How can a helical binder satisfy a surface where tyrosine rings and aliphatic side chains lie among charges and exposed backbone groups? That is the problem set by these loops and strands of an Immunity protein 45 domain-containing protein from Oscillospiraceae.

The target sequence: MKLTDCPKPHLYRGTVLRFIGTYPFDKEYVDFMICEYHSAKEDRCPLALYCVSGYHAGYLEYVFPKEAQAEDAVAISTEWLKESWQTKVYDGCTANKVTVIG

The starting 88-residue minibinder: SIEEETSILAQLVFDALKEAGIPHNEKQKAYITRELYKAASNFGVPFKDALEAIAEFKEAIKNMKDADEAVAKLDEILHKAILRVMNN

Predicted starting complex, target first:
């Protein structure tokens, strides 16, 4: 299911966001997983994206800001992610090209 | 500004590649610029730390011929810098 069509208001840890990457992923599937991550920064929430496939497997790709967190859950707001994917997370594709898995 | 600092850092990386004799294209340059910007904007890597990372990068690529290999080294070095910032 594409991120833009996802009916779930919240995306929890373990959710995989799959897309076709640009350089250096060179048109291969890229999998970013929502993981728990406790940074020292006060303007962040305890959630991050780790790459779990291919070239960047094991890399920390993004740490979500507080405004990305769902209001009453340790989860990412789906609406925030749809609006912010290309501008804040990965500028190589639009949110409608991202598949939500898990 | 982060934008001005990123432009300076990106040019330093491009200069290091040129000095090492490593041809590089616009896709590689765009990626490098974006990753330097994300290190500063999303992860808060200070300008001074990014300069140190680029100095390490310059030494690491001295014997490389391939831009893709050099980009992978930059990713590794930037990732280490990011982890230091995020874990402190």
């Amino acid at each position: 299911m594409k991120l833009t069509d996802c009916p779930k208001p919240h995306l929890y840890r373990g959710t995989v966001l799959r897309f076709i990457g640009t350089y250096p992923f060179d048109k291969e599937y890229v999998d970013f997983m929502i993981c728990e991550y406790h940074s020292a920064k006060e303007d962040r929430c305890p959630l991050a994206l780790y790459c779990v496939s291919g070239y960047h497997a094991g890399y920390l790709e993004y740490v979500f800001p507080k405004e990305a967190q769902a209001e009453d859950a340790v989860a990412i707001s789906t609406e925030w992610l749809k609006e912010s994917w290309q501008t804040k997370v990965y500028d190589g594709c639009t949110a409608n090209k991202v598949t939500v898995i898990g | 500004s982060i934008e001005e600092e990123t432009s300076i850092l990106a040019q330093l990386v491009f200069d290091a590649l040129k000095e090492a004799g490593i041809p590089h294209n616009e896709k590689q340059k765009a990626y490098i610029t974006r990753e330097l910007y994300k290190a500063a904007s999303n992860f808060g890597v200070p300008f001074k730390d990014a300069l140190e990372a680029i100095a390490e990068f310059k030494e690491a690529i001295k014997n490389m011929k391939d831009a893709d290999e050099a980009v992978a080294k930059l990713d590794e070095i930037l990732h280490k810098a990011i982890l230091r910032v995020m874990n402190n």

All structures and binding outcomes here are computed, and none has been tested experimentally. Each step alters the incumbent, the best design so far.

Binder His79, on helix 4, rests against target Tyr59 and hydrogen-bonds to the backbone of target Leu60. Does H79Q make the binder stick better?

Yes, predicted binding improves, and the change is kept. Glutamine preserves both contacts, so they alone do not explain its advantage.

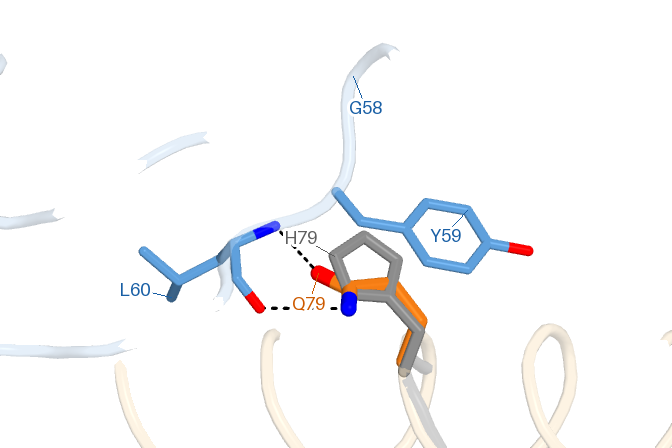
H79Q beside target Tyr59 and Leu60, with the old side chain gray, the new one orange and target residues blue. These views use one predicted model apiece and draw its polar contacts as dashes; the text counts only contacts that most of the models share.

Binder Ala72, on helix 4, touches target Tyr55 and hydrogen-bonds to it through its own backbone. How does A72V compare with the incumbent?

It is predicted to bind about as well, and is not adopted. Valine still touches the ring but loses the hydrogen bond, and its extra bulk apparently buys nothing.

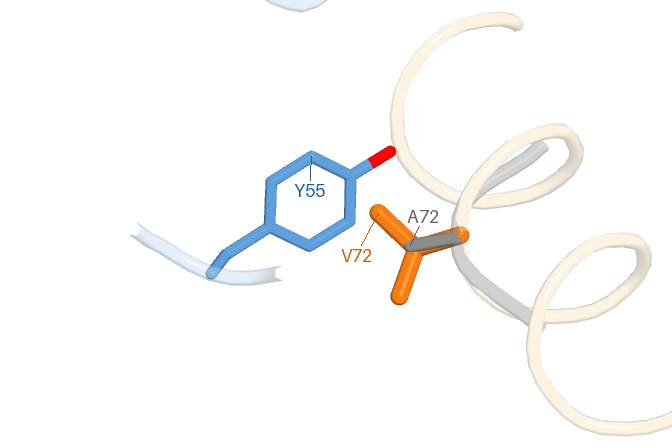
A72V beside target Tyr55.

On helix 4, binder Gln79 contacts target Tyr59 and Leu60, while binder Leu83 leans on that same leucine. Say we introduce Q79R and L83E: gain, loss or no real difference?

A predicted loss. Arginine keeps glutamine's contacts and adds a salt bridge to target Glu61, but binder Glu83 finds no lasting partner. Lost hydrophobic packing may outweigh the new charge pair.

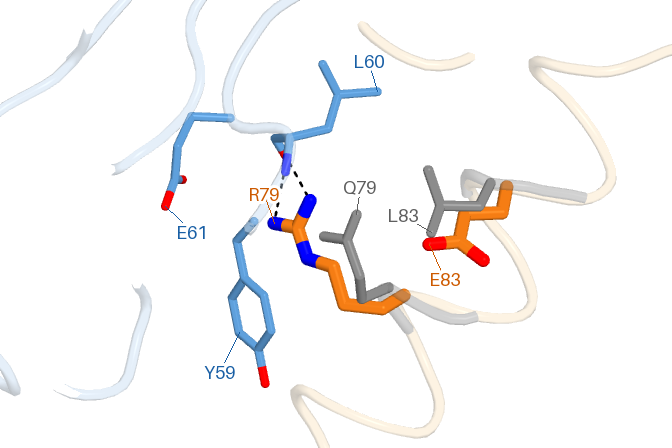
Q79R and L83E with target Tyr59, Leu60 and Glu61.

Binder Gln79 hydrogen-bonds to target Leu60, and the binder's terminal Asn88 grazes target Ala40. Do Q79M and N88Q damage binding?

They do; modelled binding suffers. Binder Gln88 remains peripheral, while Met79 lies against target Tyr59 and Leu60 without the hydrogen bond. That missing polar link is a plausible cause, though binder Ala72, Leu83 and Asn87 also lose contacts.

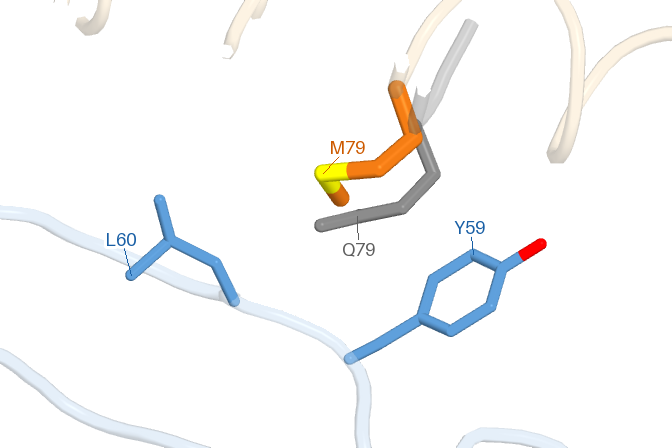
Q79M with target Tyr59 and Leu60.

Binder Ser7, on helix 1, has no lasting target contact, and Ile82, on helix 4, only brushes target Leu60. Are S7P and I82L predicted to strengthen or weaken binding?

They are predicted to strengthen it, and both carry forward. Binder Leu82 settles against target Leu60, while Pro7 stays out of the interface. Leucine's different branching probably improves the fit, although neither change is tested alone.

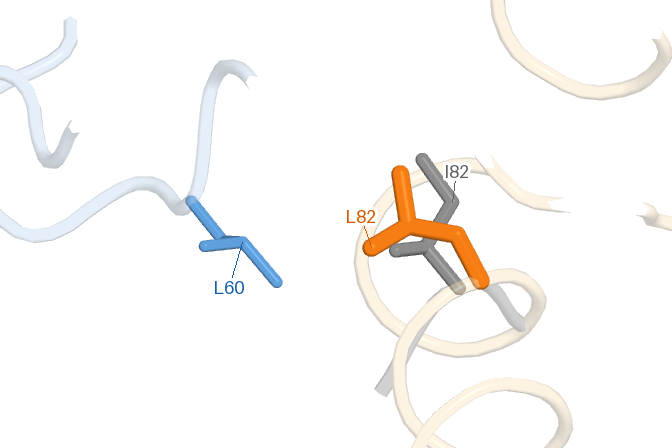
I82L beside target Leu60.

On helix 2, binder Arg34 forms a salt bridge with target Asp91, while its neighbour Glu35 has no regular target partner. Do R34K and E35Q improve the binder's hold?

Yes, computed binding improves, and this becomes the incumbent. Lysine retains the bridge, glutamine remains unengaged, and binder Asn42 gains a hydrogen bond to the backbone of target Val63. Removing a negative charge may suit the site's acidic residues, but the two effects cannot be separated.

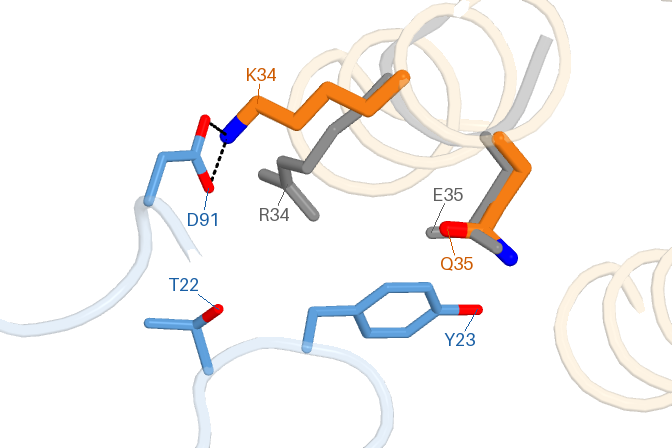
R34K and E35Q with target Thr22, Tyr23 and Asp91.

Binder Tyr31, on helix 2, covers target Tyr23 and Pro24. Binder Met86, on helix 4, nestles among target Tyr37, Lys41 and Val63. How does a variant with Y31L and M86A bind?

More weakly than the incumbent, by prediction. Leucine keeps both of tyrosine's partners, but alanine holds none of methionine's. Vacating that patch probably costs packing, and losing the aromatic ring may contribute.

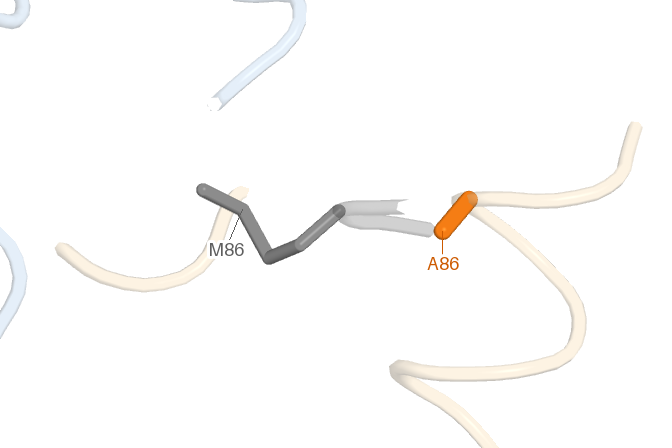
M86A, with the previous binder superimposed on the new pose.

Binder Lys27, on helix 2, lies against target Tyr23, and binder Gly44, in a loop, skims target Lys41. Do K27T and G44R bring a gain, a loss or neither?

No real difference is predicted, so the incumbent stays. Threonine keeps the tyrosine contact. The binder's new Arg44 pairs with target Asp43 but approaches the target's own Arg44, so attraction and repulsion may cancel.

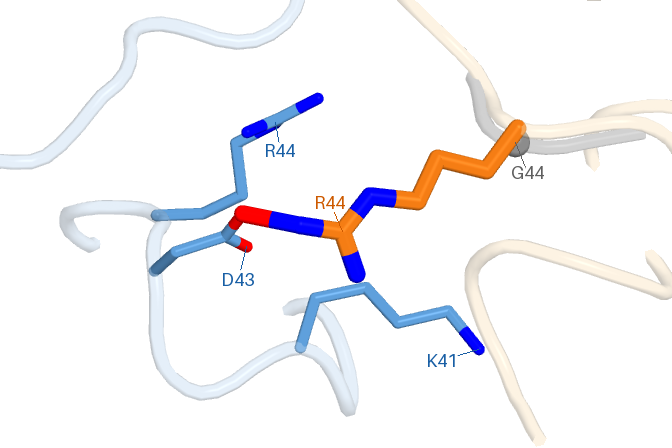
G44R with target Lys41, Asp43 and Arg44.

On helix 4, binder Asp68 touches and hydrogen-bonds to target Tyr23, while binder Glu76 just reaches target Tyr59. Do D68E and E76H harm binding?

They do; predicted binding declines. Both replacements keep their predecessors' contacts, which leaves the decline unexplained.

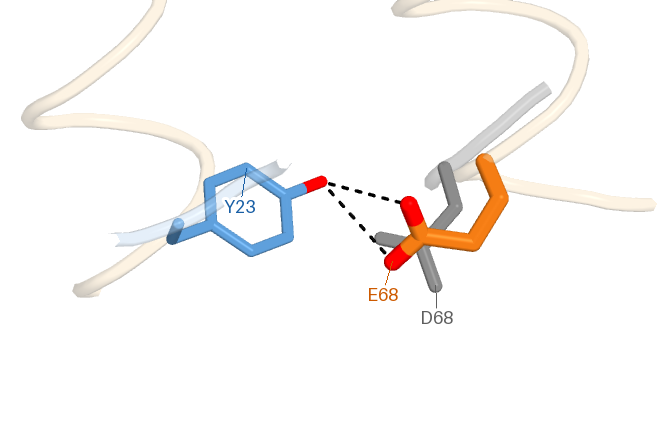
D68E beside target Tyr23.

On helix 2, binder Asn42 contacts target Arg44, Tyr62 and Val63, and binder Phe43 spans target Leu60 through Val63. Should N42R with F43Y strengthen or weaken binding?

The pair is predicted to weaken it greatly. Both new residues hydrogen-bond to the target backbone, but phenylalanine's broad packing disappears, as does a salt bridge from binder Lys38 to target Glu61. Polar bonds seem a poor exchange for a well-seated nonpolar ring, though either change could be responsible.

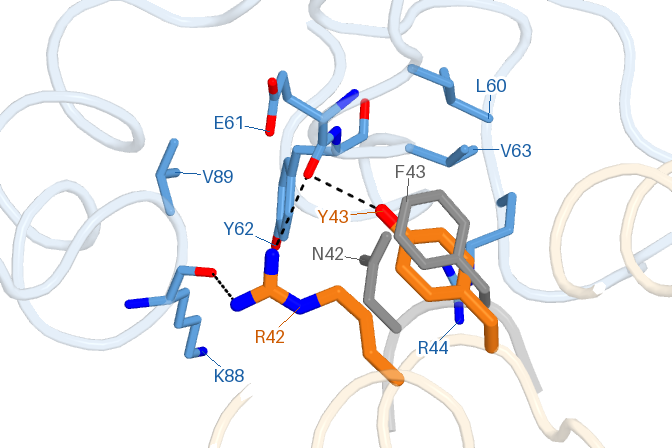
N42R and F43Y with target Arg44, Leu60 through Val63, and Lys88.

On helix 4, binder Asp75 hydrogen-bonds to target His56, and binder Glu76 lightly touches target Tyr59. Would D75S and E76D make the binder stick better?

No, they make predicted binding worse. Both shorter side chains merely graze the target. Serine probably lacks the reach to keep the histidine bond, and several contacts elsewhere also slip.

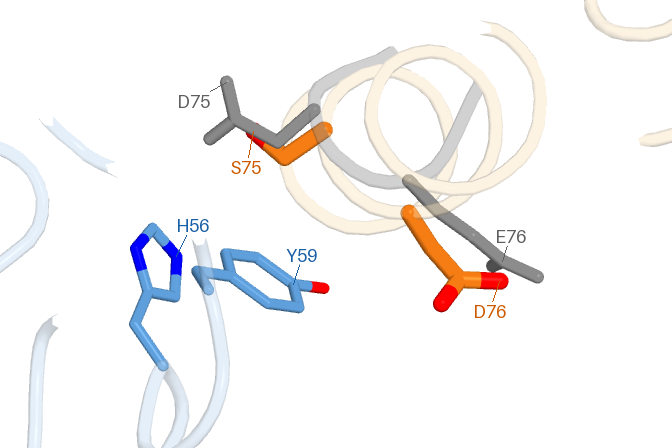
D75S and E76D with target His56 and Tyr59.

The binder's terminal Ser1 has no stable target partner, and its Val71, on helix 4, brushes target Tyr23. How do S1G and V71I together compare with the incumbent?

The variant is expected to bind more weakly. Glycine stays unengaged and isoleucine presses against the tyrosine, while binder Asn42 loses its hydrogen bond to target Val63. The added bulk may nudge the binder out of position.

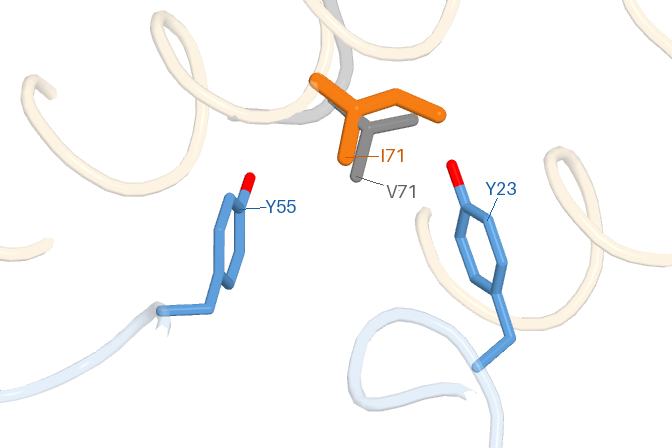
V71I with target Tyr23 and Tyr55.

Binder Lys27 rests on target Tyr23. Say we reverse its charge with K27E: gain, loss or no real difference?

No real difference in computed binding, and lysine stays. Glutamate meets the same ring, suggesting that charge matters little here.

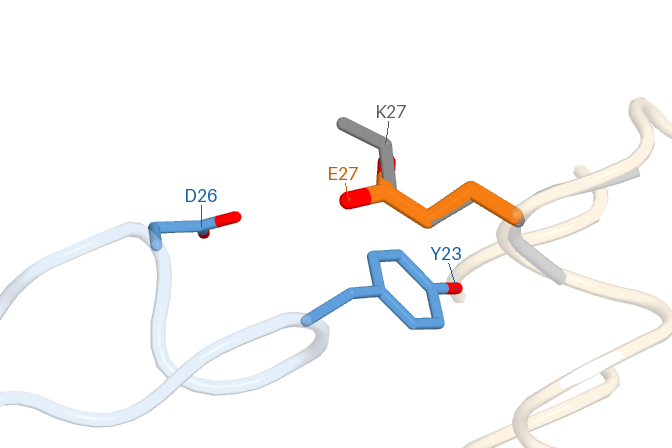
K27E with target Tyr23 and Asp26.

Binder Tyr31 sits against target Tyr23 and Pro24, while binder Val85, on helix 4, scarcely meets target Lys41. Do Y31I and V85E damage binding?

They do, severely, in the prediction. No reliable bound arrangement emerges, so new contacts cannot be assigned. Isoleucine may substitute poorly for a flat ring, but the added charge could also be at fault.

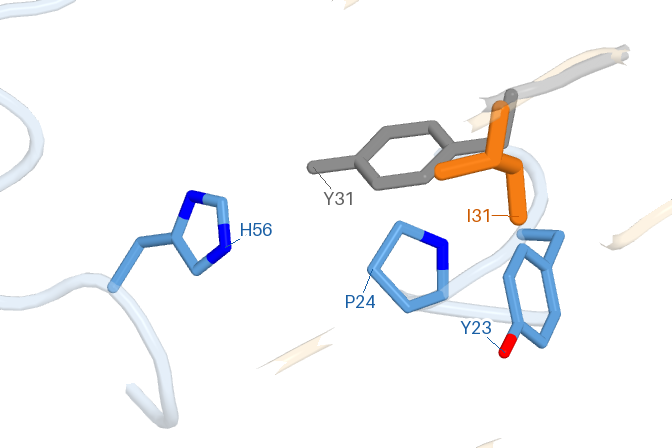
Y31I superimposed on the earlier design's pose, with target Tyr23, Pro24 and His56.

Binder Phe43 covers target Leu60 through Val63, and binder Leu83 also meets target Leu60. Are F43R and L83M expected to strengthen or weaken binding?

They are expected to weaken it. Arginine engages only target Glu61, hydrogen-bonding to its backbone, and methionine makes no sustained contact. The likely cost is again lost hydrophobic cover.

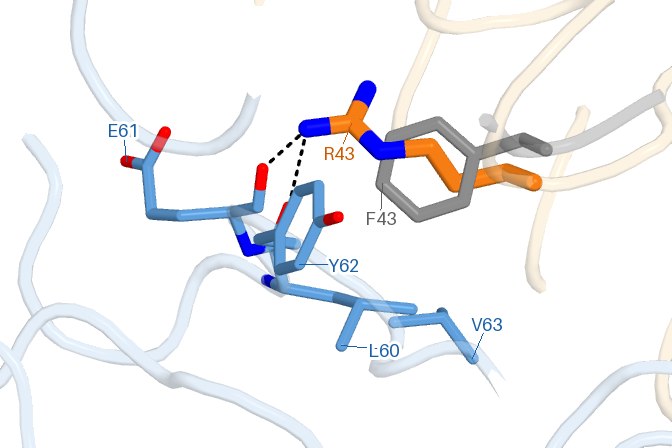
F43R with target Leu60, Glu61, Tyr62 and Val63.

Binder Lys27 lays a flexible chain against target Tyr23. Does K27W give a better hold?

No, predicted binding worsens. Tryptophan touches the same tyrosine and gains no partner. Since threonine and glutamate appear tolerated, its rigid bulk may be the difficulty.

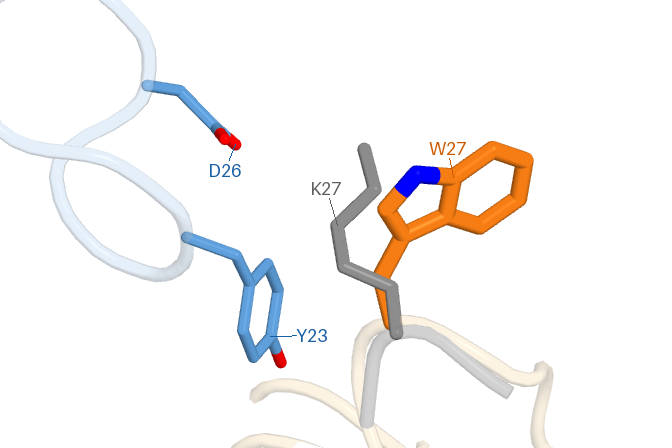
K27W with target Tyr23 and Asp26.

The best design overall carries S7P, R34K, E35Q, H79Q and I82L, and is predicted to bind far better than the start.

Its sequence: SIEEETPILAQLVFDALKEAGIPHNEKQKAYITKQLYKAASNFGVPFKDALEAIAEFKEAIKNMKDADEAVAKLDEILQKALLRVMNN

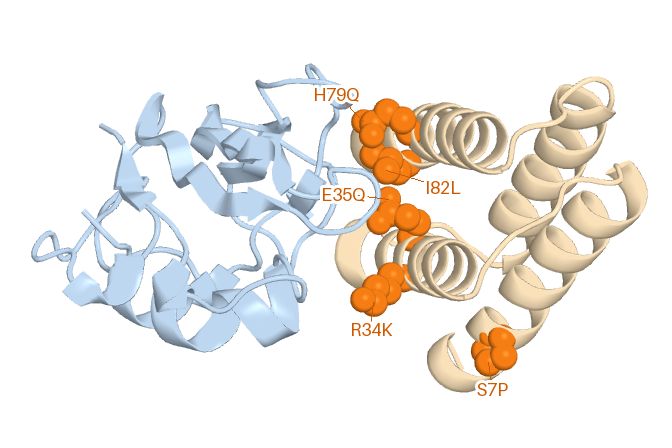
The final complex, with the target pale blue, the binder pale orange and side chains that differ from the start as orange spheres.

What, then, does this target want? The predictions favor an interface carried by binder helices 2 and 4. Nonpolar Phe43, Leu82, Leu83 and Met86 on the binder cover the patch around target Leu60 and Val63, while aromatic binder Tyr31 meets target Tyr23 and Pro24.

Around that packing, they favor well-placed polar groups. Binder Gln79 hydrogen-bonds to the backbone of target Leu60. Binder Asp68, Asp75 and Asn87 bond to target Tyr23, His56 and Tyr37, respectively, and binder Asn42 to the backbone of target Val63. Binder Lys34 and Lys38 pair with target Asp91 and Glu61.

They disfavor extra bulk at binder positions 27 and 71, polar or charged replacements at 43 and 83, loss of the ring at 31, and shortened side chains at 75 and 86. Most of these cautions rest on paired changes, so they apply more firmly to the combinations than to any single residue.